Biochemist: The target is the PABC domain-containing protein from Arcella intermedia: MIYAGAVPFTKEALLKVPPVERRQMIGEVLYPMVQQINPELAGKITGMILEVDLELLLEVVYNKERRDQMVAEALQVLRDFLSKK

The starting nanobody, numbered sequentially along its chain, is: QVQLVESGGGSVQAGGSLRLSCAASGKTSSIVALGWFRQAPGKEREGVAALYKHVGVTYYADSVKGRFTVSLDNAKNTVYLQMNSLKPEDTALYYCAASRTFGRNPLSPSSYDYWGQGTQVTVSA

In silico complex, binder last:
């Protein structure tokens, strides 16, 4: 079970945290995980992933296969954005 | 959880313009991608235009590129399709769609979770 201070990373507990603080707490956990996959674009990819619904976001936090898949999908969207300038 | 309602369809002569609107309601913060699709009688539903809400990238089918523009008004939770230089071949029922996550193909119907009921566009010669 992942915690930020006394807050367990569950849907129920995180929904009680204000949205700005919740995003920051989850981002601090996700960033190093994403960094291990893609160090150069970790910040951009993490920011994109943080926009998905909390249920999907918790899947990414707790399940490596789901995390790898979403990082790859987010990276492809970012590549598309950059190539269309 | 997410409801999509299209409007702005109608009849127009070839060369004319229409602007479709799609109002999203419900749990709209969960939406990552928005798309426009169309289906003519006897044909498969096809992707027309799409965007990722938070990235600012847009996608267009080759048949509409340069004529159609997809855009989002985040404050109103409304996505638009500006359709210019309309052709009879653009006649179809137009659908708005939304996805909760990043898909493999933003112009594929299989990438989308929520669908509106559609608005008819008819372009006469």

Structural biologist: Every structure and binding outcome here is a computer prediction, not a measurement.

Biochemist: The first trial is H54Y, in the nanobody's CDR2. What does the histidine touch?

Structural biologist: His54 rests against the target's Glu51. The predicted effect is strongly negative, and the variant has no reliable docked position. Tyrosine may fit poorly where the smaller imidazole sits.

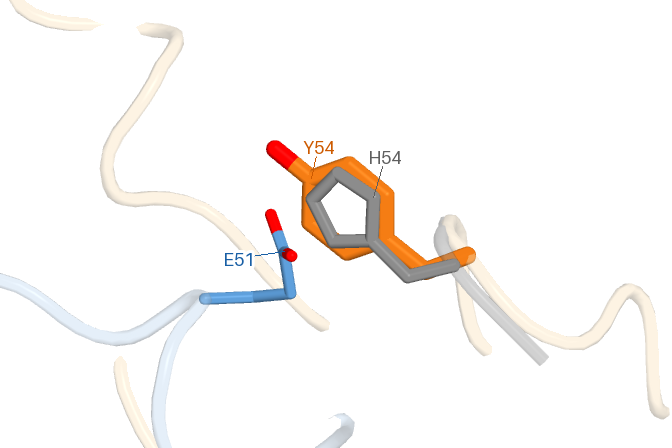
H54Y beside target Glu51, with the old side chain gray, the new one orange and target residues blue. In every panel, a dashed line is a polar contact in that particular model; the text counts only contacts that most of the models share.

Biochemist: What about V32F, in CDR1?

Structural biologist: Val32 contacts the target's Val52. This has a large negative predicted effect, leaving the binding mode uncertain. A phenyl ring probably crowds a spot suited to a compact hydrophobic group.

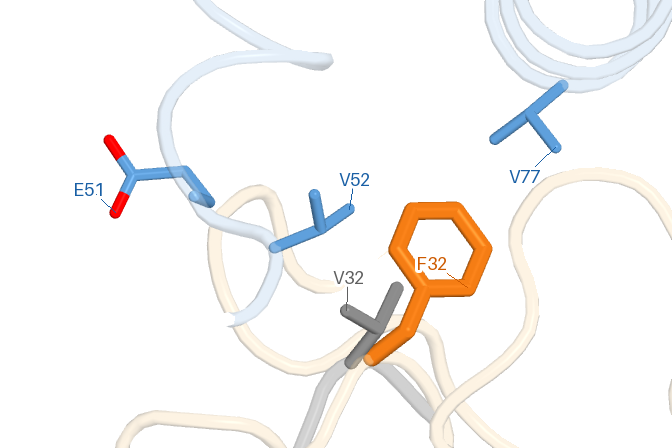
V32F with target Glu51, Val52 and Val77.

Biochemist: And H54W, at the histidine next to target Glu51?

Structural biologist: The prediction is sharply negative, with no convincing complex. Like tyrosine, tryptophan is aromatic, so a ring alone seems insufficient to replace histidine.

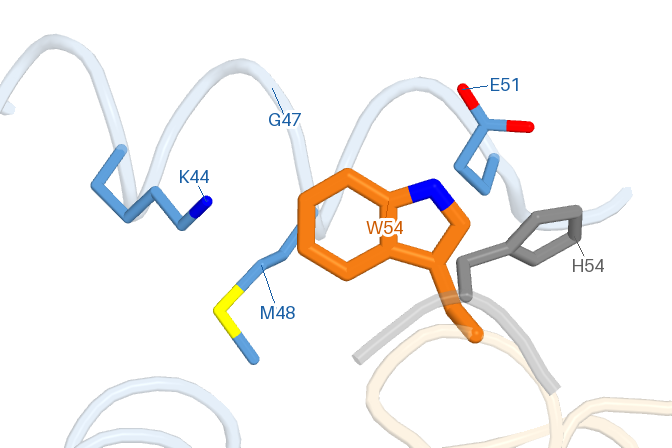
H54W with target Lys44, Gly47, Met48 and Glu51.

Biochemist: What does F102K do in CDR3?

Structural biologist: Phe102 lies against the target's Met48, Glu73, Ala74 and Val77. The predicted effect is heavily negative, and no dependable arrangement emerges. Lysine could in principle pair with Glu73, but the patch is mostly nonpolar, and burying a charge there while losing the ring is probably costly.

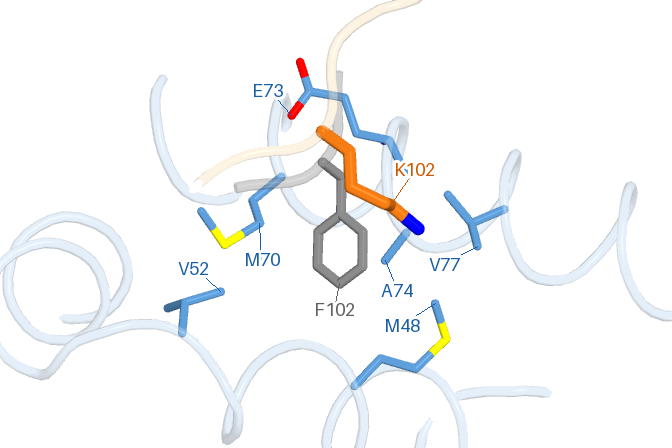
F102K with target Met48, Val52, Met70, Glu73, Ala74 and Val77.

Biochemist: How does T58Y fare, in CDR2?

Structural biologist: Thr58 hydrogen-bonds through its backbone to the target's Lys84. The predicted effect is neutral, so the starting design remains the template, our best so far. Tyr58 keeps that bond, although the nanobody's Phe102 loses touch with target Val77. A backbone bond plausibly depends little on the side chain.

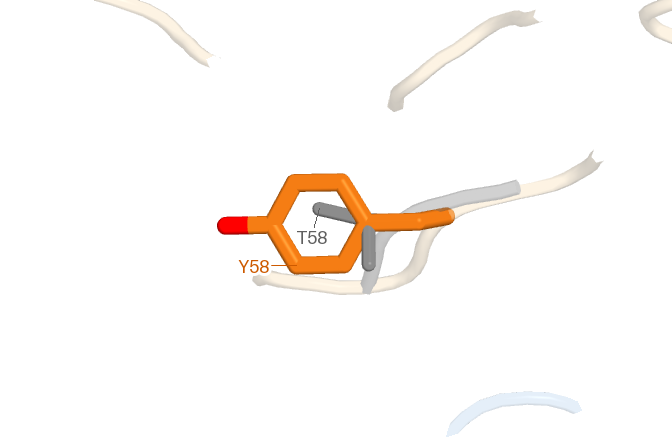
T58Y, with no target residue close enough to be drawn.

Biochemist: And its neighbour, with Y59Q?

Structural biologist: Tyr59 both leans against and hydrogen-bonds to the target's Asp80. Glutamine has a strongly negative predicted effect, with no trustworthy placement. It can donate hydrogen bonds, but probably cannot reproduce tyrosine's reach and rigid shape.

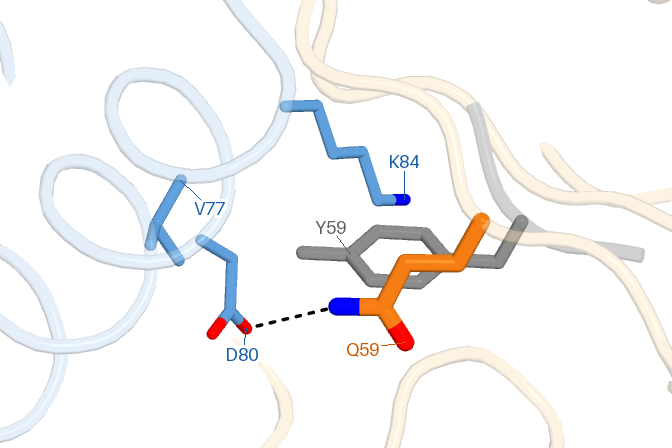
Y59Q with target Val77, Asp80 and Lys84.

Biochemist: What happens with G56D, also in CDR2?

Structural biologist: Gly56 only grazes the target's Phe81. The predicted effect is positive, and this variant becomes the template. Asp56 sits against Phe81, while the nanobody's Phe102 trades target Val77 for Val52. The added side chain may help by extending the contact surface.

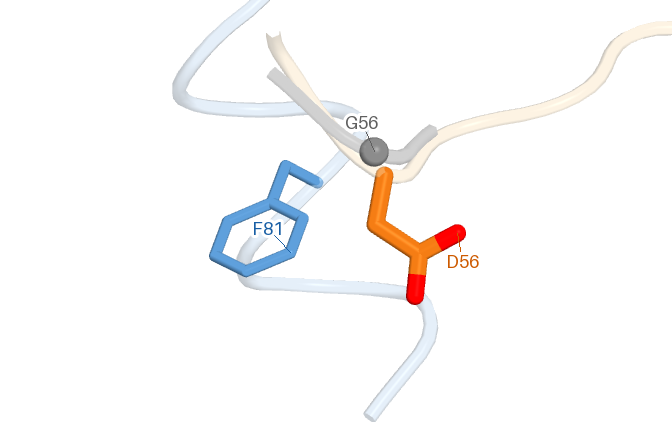
G56D beside target Phe81.

Biochemist: Then D56S changes that aspartate against target Phe81. What follows?

Structural biologist: Relative to the new template, the predicted effect is negative. Ser56 still meets Phe81, but the nanobody's Phe102 shifts back from target Val52 to Val77. Simply touching Phe81 therefore seems not to explain aspartate's advantage.

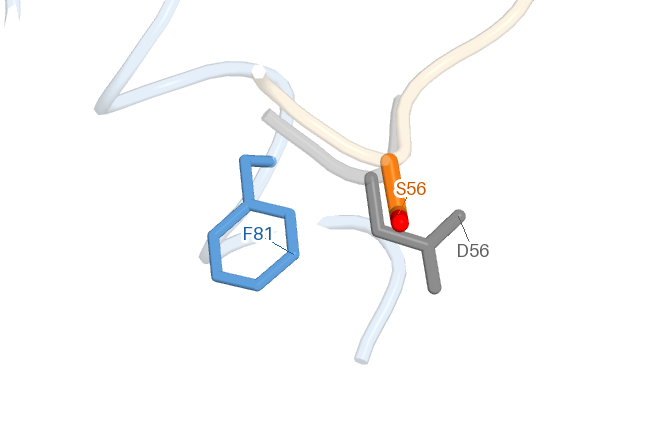
D56S beside target Phe81.

Biochemist: What about T101Q, in CDR3?

Structural biologist: Thr101 brushes the target's Val52, Leu56 and Met70. The predicted effect is very negative, and the docking becomes unreliable. Those light contacts may conceal a tight, hydrophobic space that cannot take a longer polar side chain.

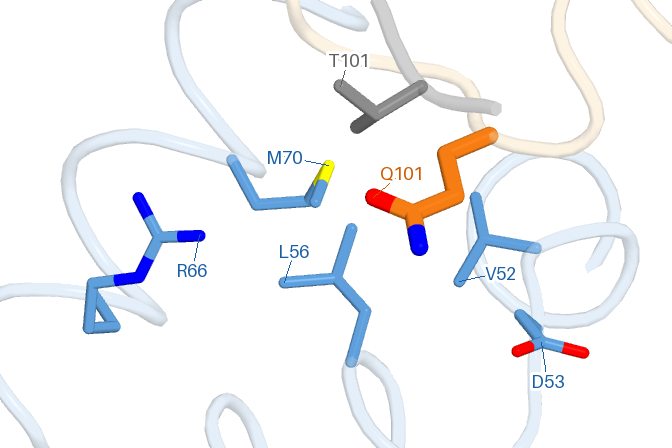
T101Q with target Val52, Asp53, Leu56, Arg66 and Met70.

Biochemist: How does Y52A turn out, in CDR2?

Structural biologist: The nanobody's Tyr52 rests on target Val77. Here the predicted effect is large and negative. Ala52 hardly reaches Val77, though Phe102 regains contact with it. In CDR1, Lys27 loses its salt bridge to target Asp53, and Val32 parts from target Val52. Removing so much side chain may let the whole nanobody shift.

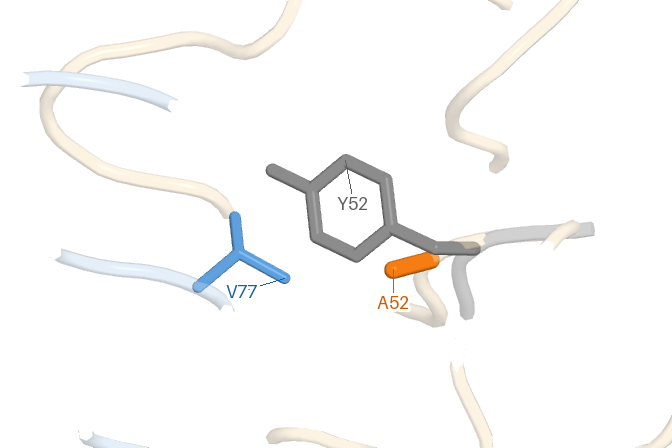
Y52A beside target Val77.

Biochemist: And Y52N, replacing the same tyrosine on target Val77?

Structural biologist: The prediction is essentially unchanged, and the template stays. Asn52 maintains contact with Val77, which the nanobody's Phe102 now touches too. Apparently a smaller polar group can do this job without an aromatic ring.

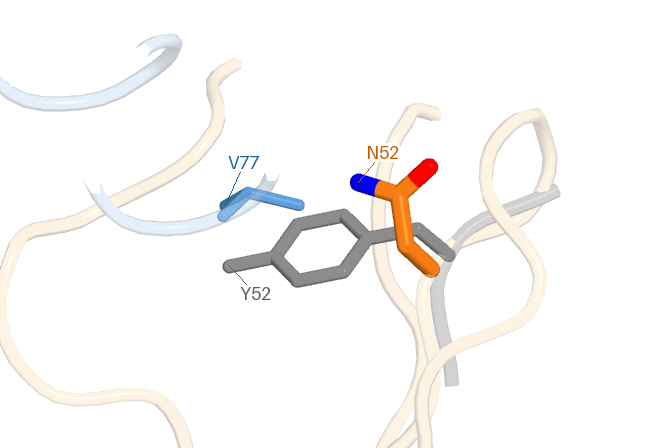
Y52N beside target Val77.

Biochemist: What does Y59L do to the tyrosine bonded to target Asp80?

Structural biologist: Its predicted effect is severely negative, with no well-defined complex. Leucine offers hydrophobic bulk but cannot hydrogen-bond to the carboxylate through its side chain, which may be the problem.

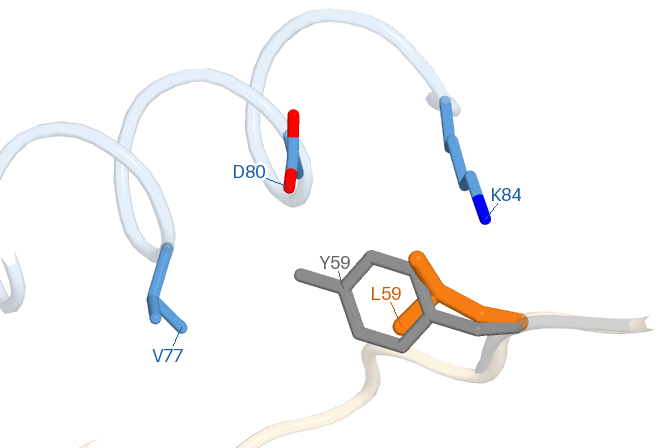
Y59L with target Val77, Asp80 and Lys84.

Biochemist: What about D56N, again at the aspartate against target Phe81?

Structural biologist: The predicted effect comes out negative. Asn56 keeps the Phe81 contact, while the nanobody's Phe102 loses target Val52. Asparagine is nearly aspartate's shape, so this and the serine result suggest the charge matters. No salt bridge appears for Asp56, though, so the contacts leave the mechanism open.

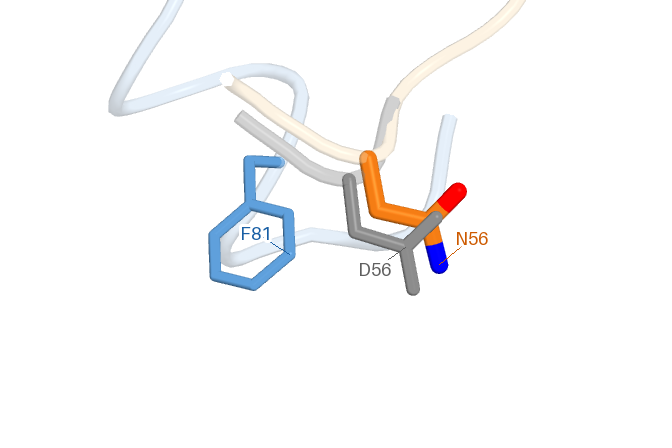
D56N beside target Phe81.

Biochemist: And Y52I, for the tyrosine resting on target Val77?

Structural biologist: Isoleucine has a negative predicted effect. It still contacts Val77, and the nanobody's Phe102 picks up target Met70, so the contacts do not explain the decline. Perhaps the position prefers a flat side chain with a polar group, as tyrosine and asparagine have and alanine and isoleucine lack.

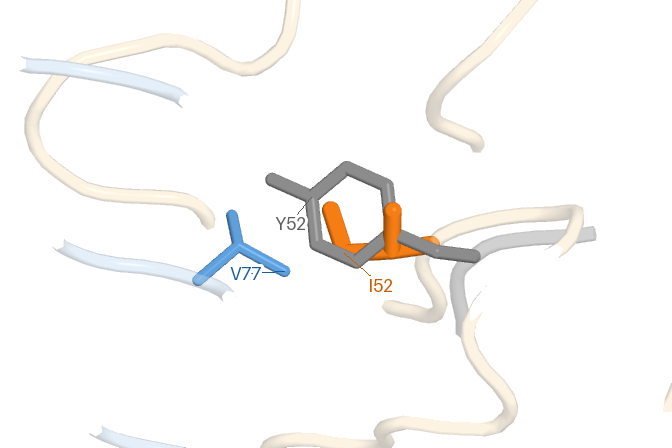
Y52I beside target Val77.

Biochemist: How does T58D compare?

Structural biologist: In the current template, Thr58 has no consistent contact with the target. The predicted effect is negligible, so threonine stays. Asp58 only skims target Lys84, and the nanobody's Phe102 loses target Val52. As with tyrosine, the side chain here seems to matter little, even with a lysine nearby.

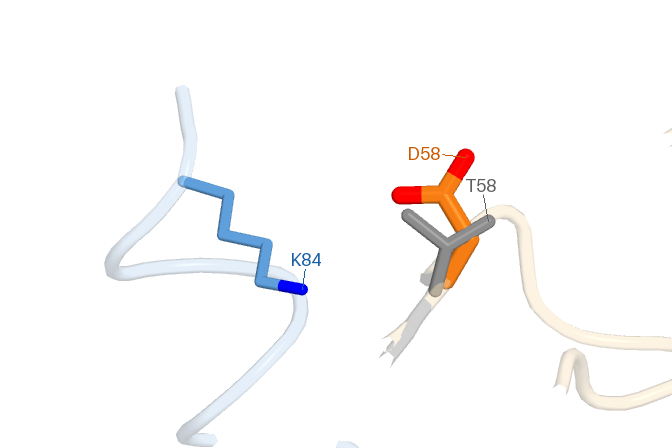
T58D beside target Lys84.

Biochemist: What about H54L, at the histidine against target Glu51?

Structural biologist: The predicted effect is strongly negative, and no credible docking results. Leucine is much less bulky than tyrosine or tryptophan, so excess size cannot be the whole story. The site probably needs histidine's particular combination of compact shape and polarity beside the glutamate.

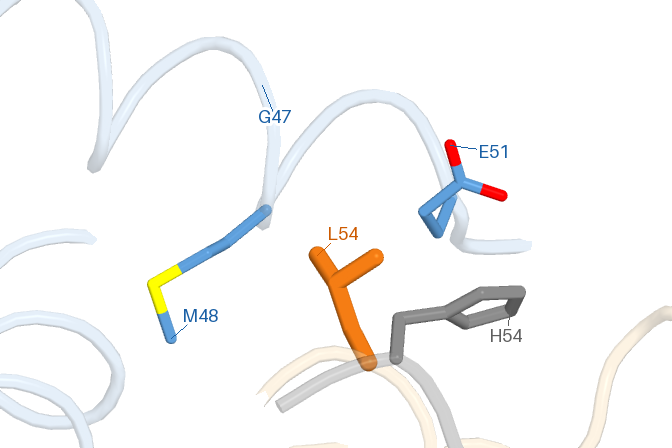
H54L with target Gly47, Met48 and Glu51.

Biochemist: What does G103S do in CDR3?

Structural biologist: Gly103 makes no lasting contact with the target. The predicted effect is positive, and the substitution joins G56D in the template. Ser103 lightly touches target Glu73, which hardly explains the gain. Serine is less flexible than glycine and may steady the loop beside the nanobody's Phe102.

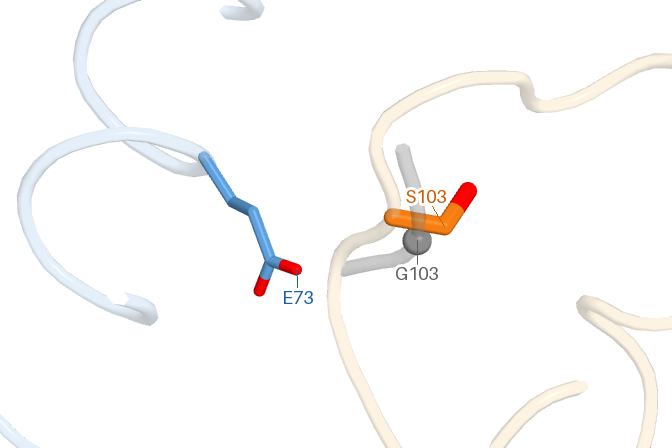
G103S beside target Glu73.

Biochemist: And Y59F, at the tyrosine that contacts and hydrogen-bonds to target Asp80?

Structural biologist: The predicted effect is steeply negative, with no reliable bound position. Phenylalanine removes only the hydroxyl, which points to the Asp80 hydrogen bond as important. Taken with glutamine and leucine, it suggests the site needs a donor held precisely in place by the ring.

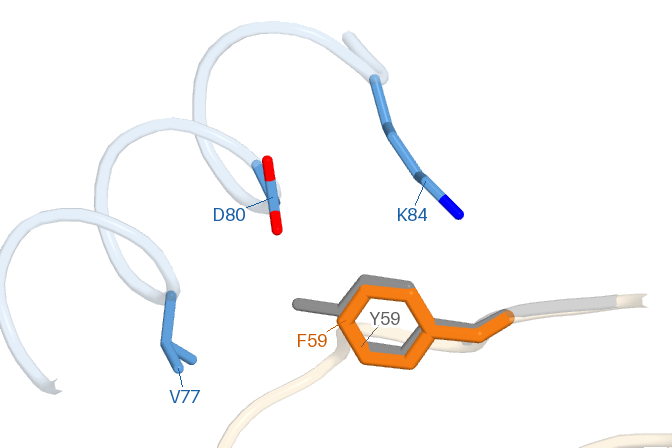
Y59F with target Val77, Asp80 and Lys84.

Biochemist: Which design comes out best overall?

Structural biologist: The template carrying G56D/G103S. Its modelled interface is confident, and the combined predicted effect relative to the start is strongly positive. Its sequence is: QVQLVESGGGSVQAGGSLRLSCAASGKTSSIVALGWFRQAPGKEREGVAALYKHVDVTYYADSVKGRFTVSLDNAKNTVYLQMNSLKPEDTALYYCAASRTFSRNPLSPSSYDYWGQGTQVTVSA

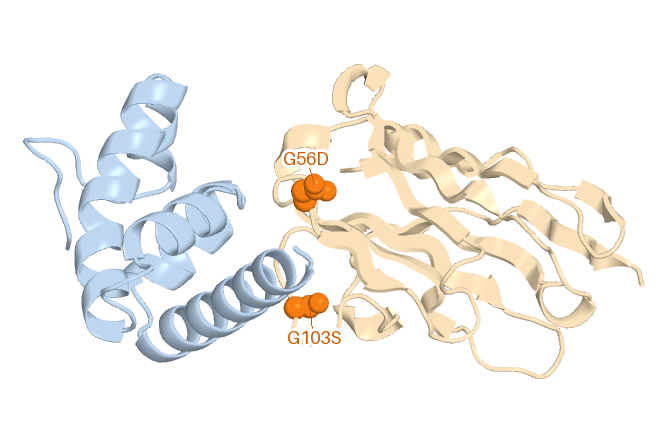
The whole final complex, with the target pale blue, the nanobody pale orange and the side chains that differ from the start as orange spheres.

Biochemist: So what does this target want from a binder?

Structural biologist: The predictions favor nonpolar contact across its helical surface, supported by specific polar partners. The nanobody's Phe102 covers target Met48, Val52 and Glu73, and compact Val32 also meets Val52. Binder Val55 lies against Met48, Val77 and Phe81, Val57 against Asp80 and Phe81, and Lys27 forms a salt bridge with Asp53, though these binder positions are untested.

Among the nanobody's polar residues, the predictions favor histidine at 54 beside target Glu51, tyrosine at 59 with its hydroxyl for target Asp80, aspartate at 56 against target Phe81, and serine at 103. Position 52 accepts tyrosine or asparagine against target Val77. Position 58, whose backbone bonds to target Lys84 in the final model, tolerates both replacements tried.

They disfavor the larger residues tried at binder positions 32 and 101, lysine at 102, alanine or isoleucine at 52, neutral residues at 56, and every replacement tried for His54 or Tyr59.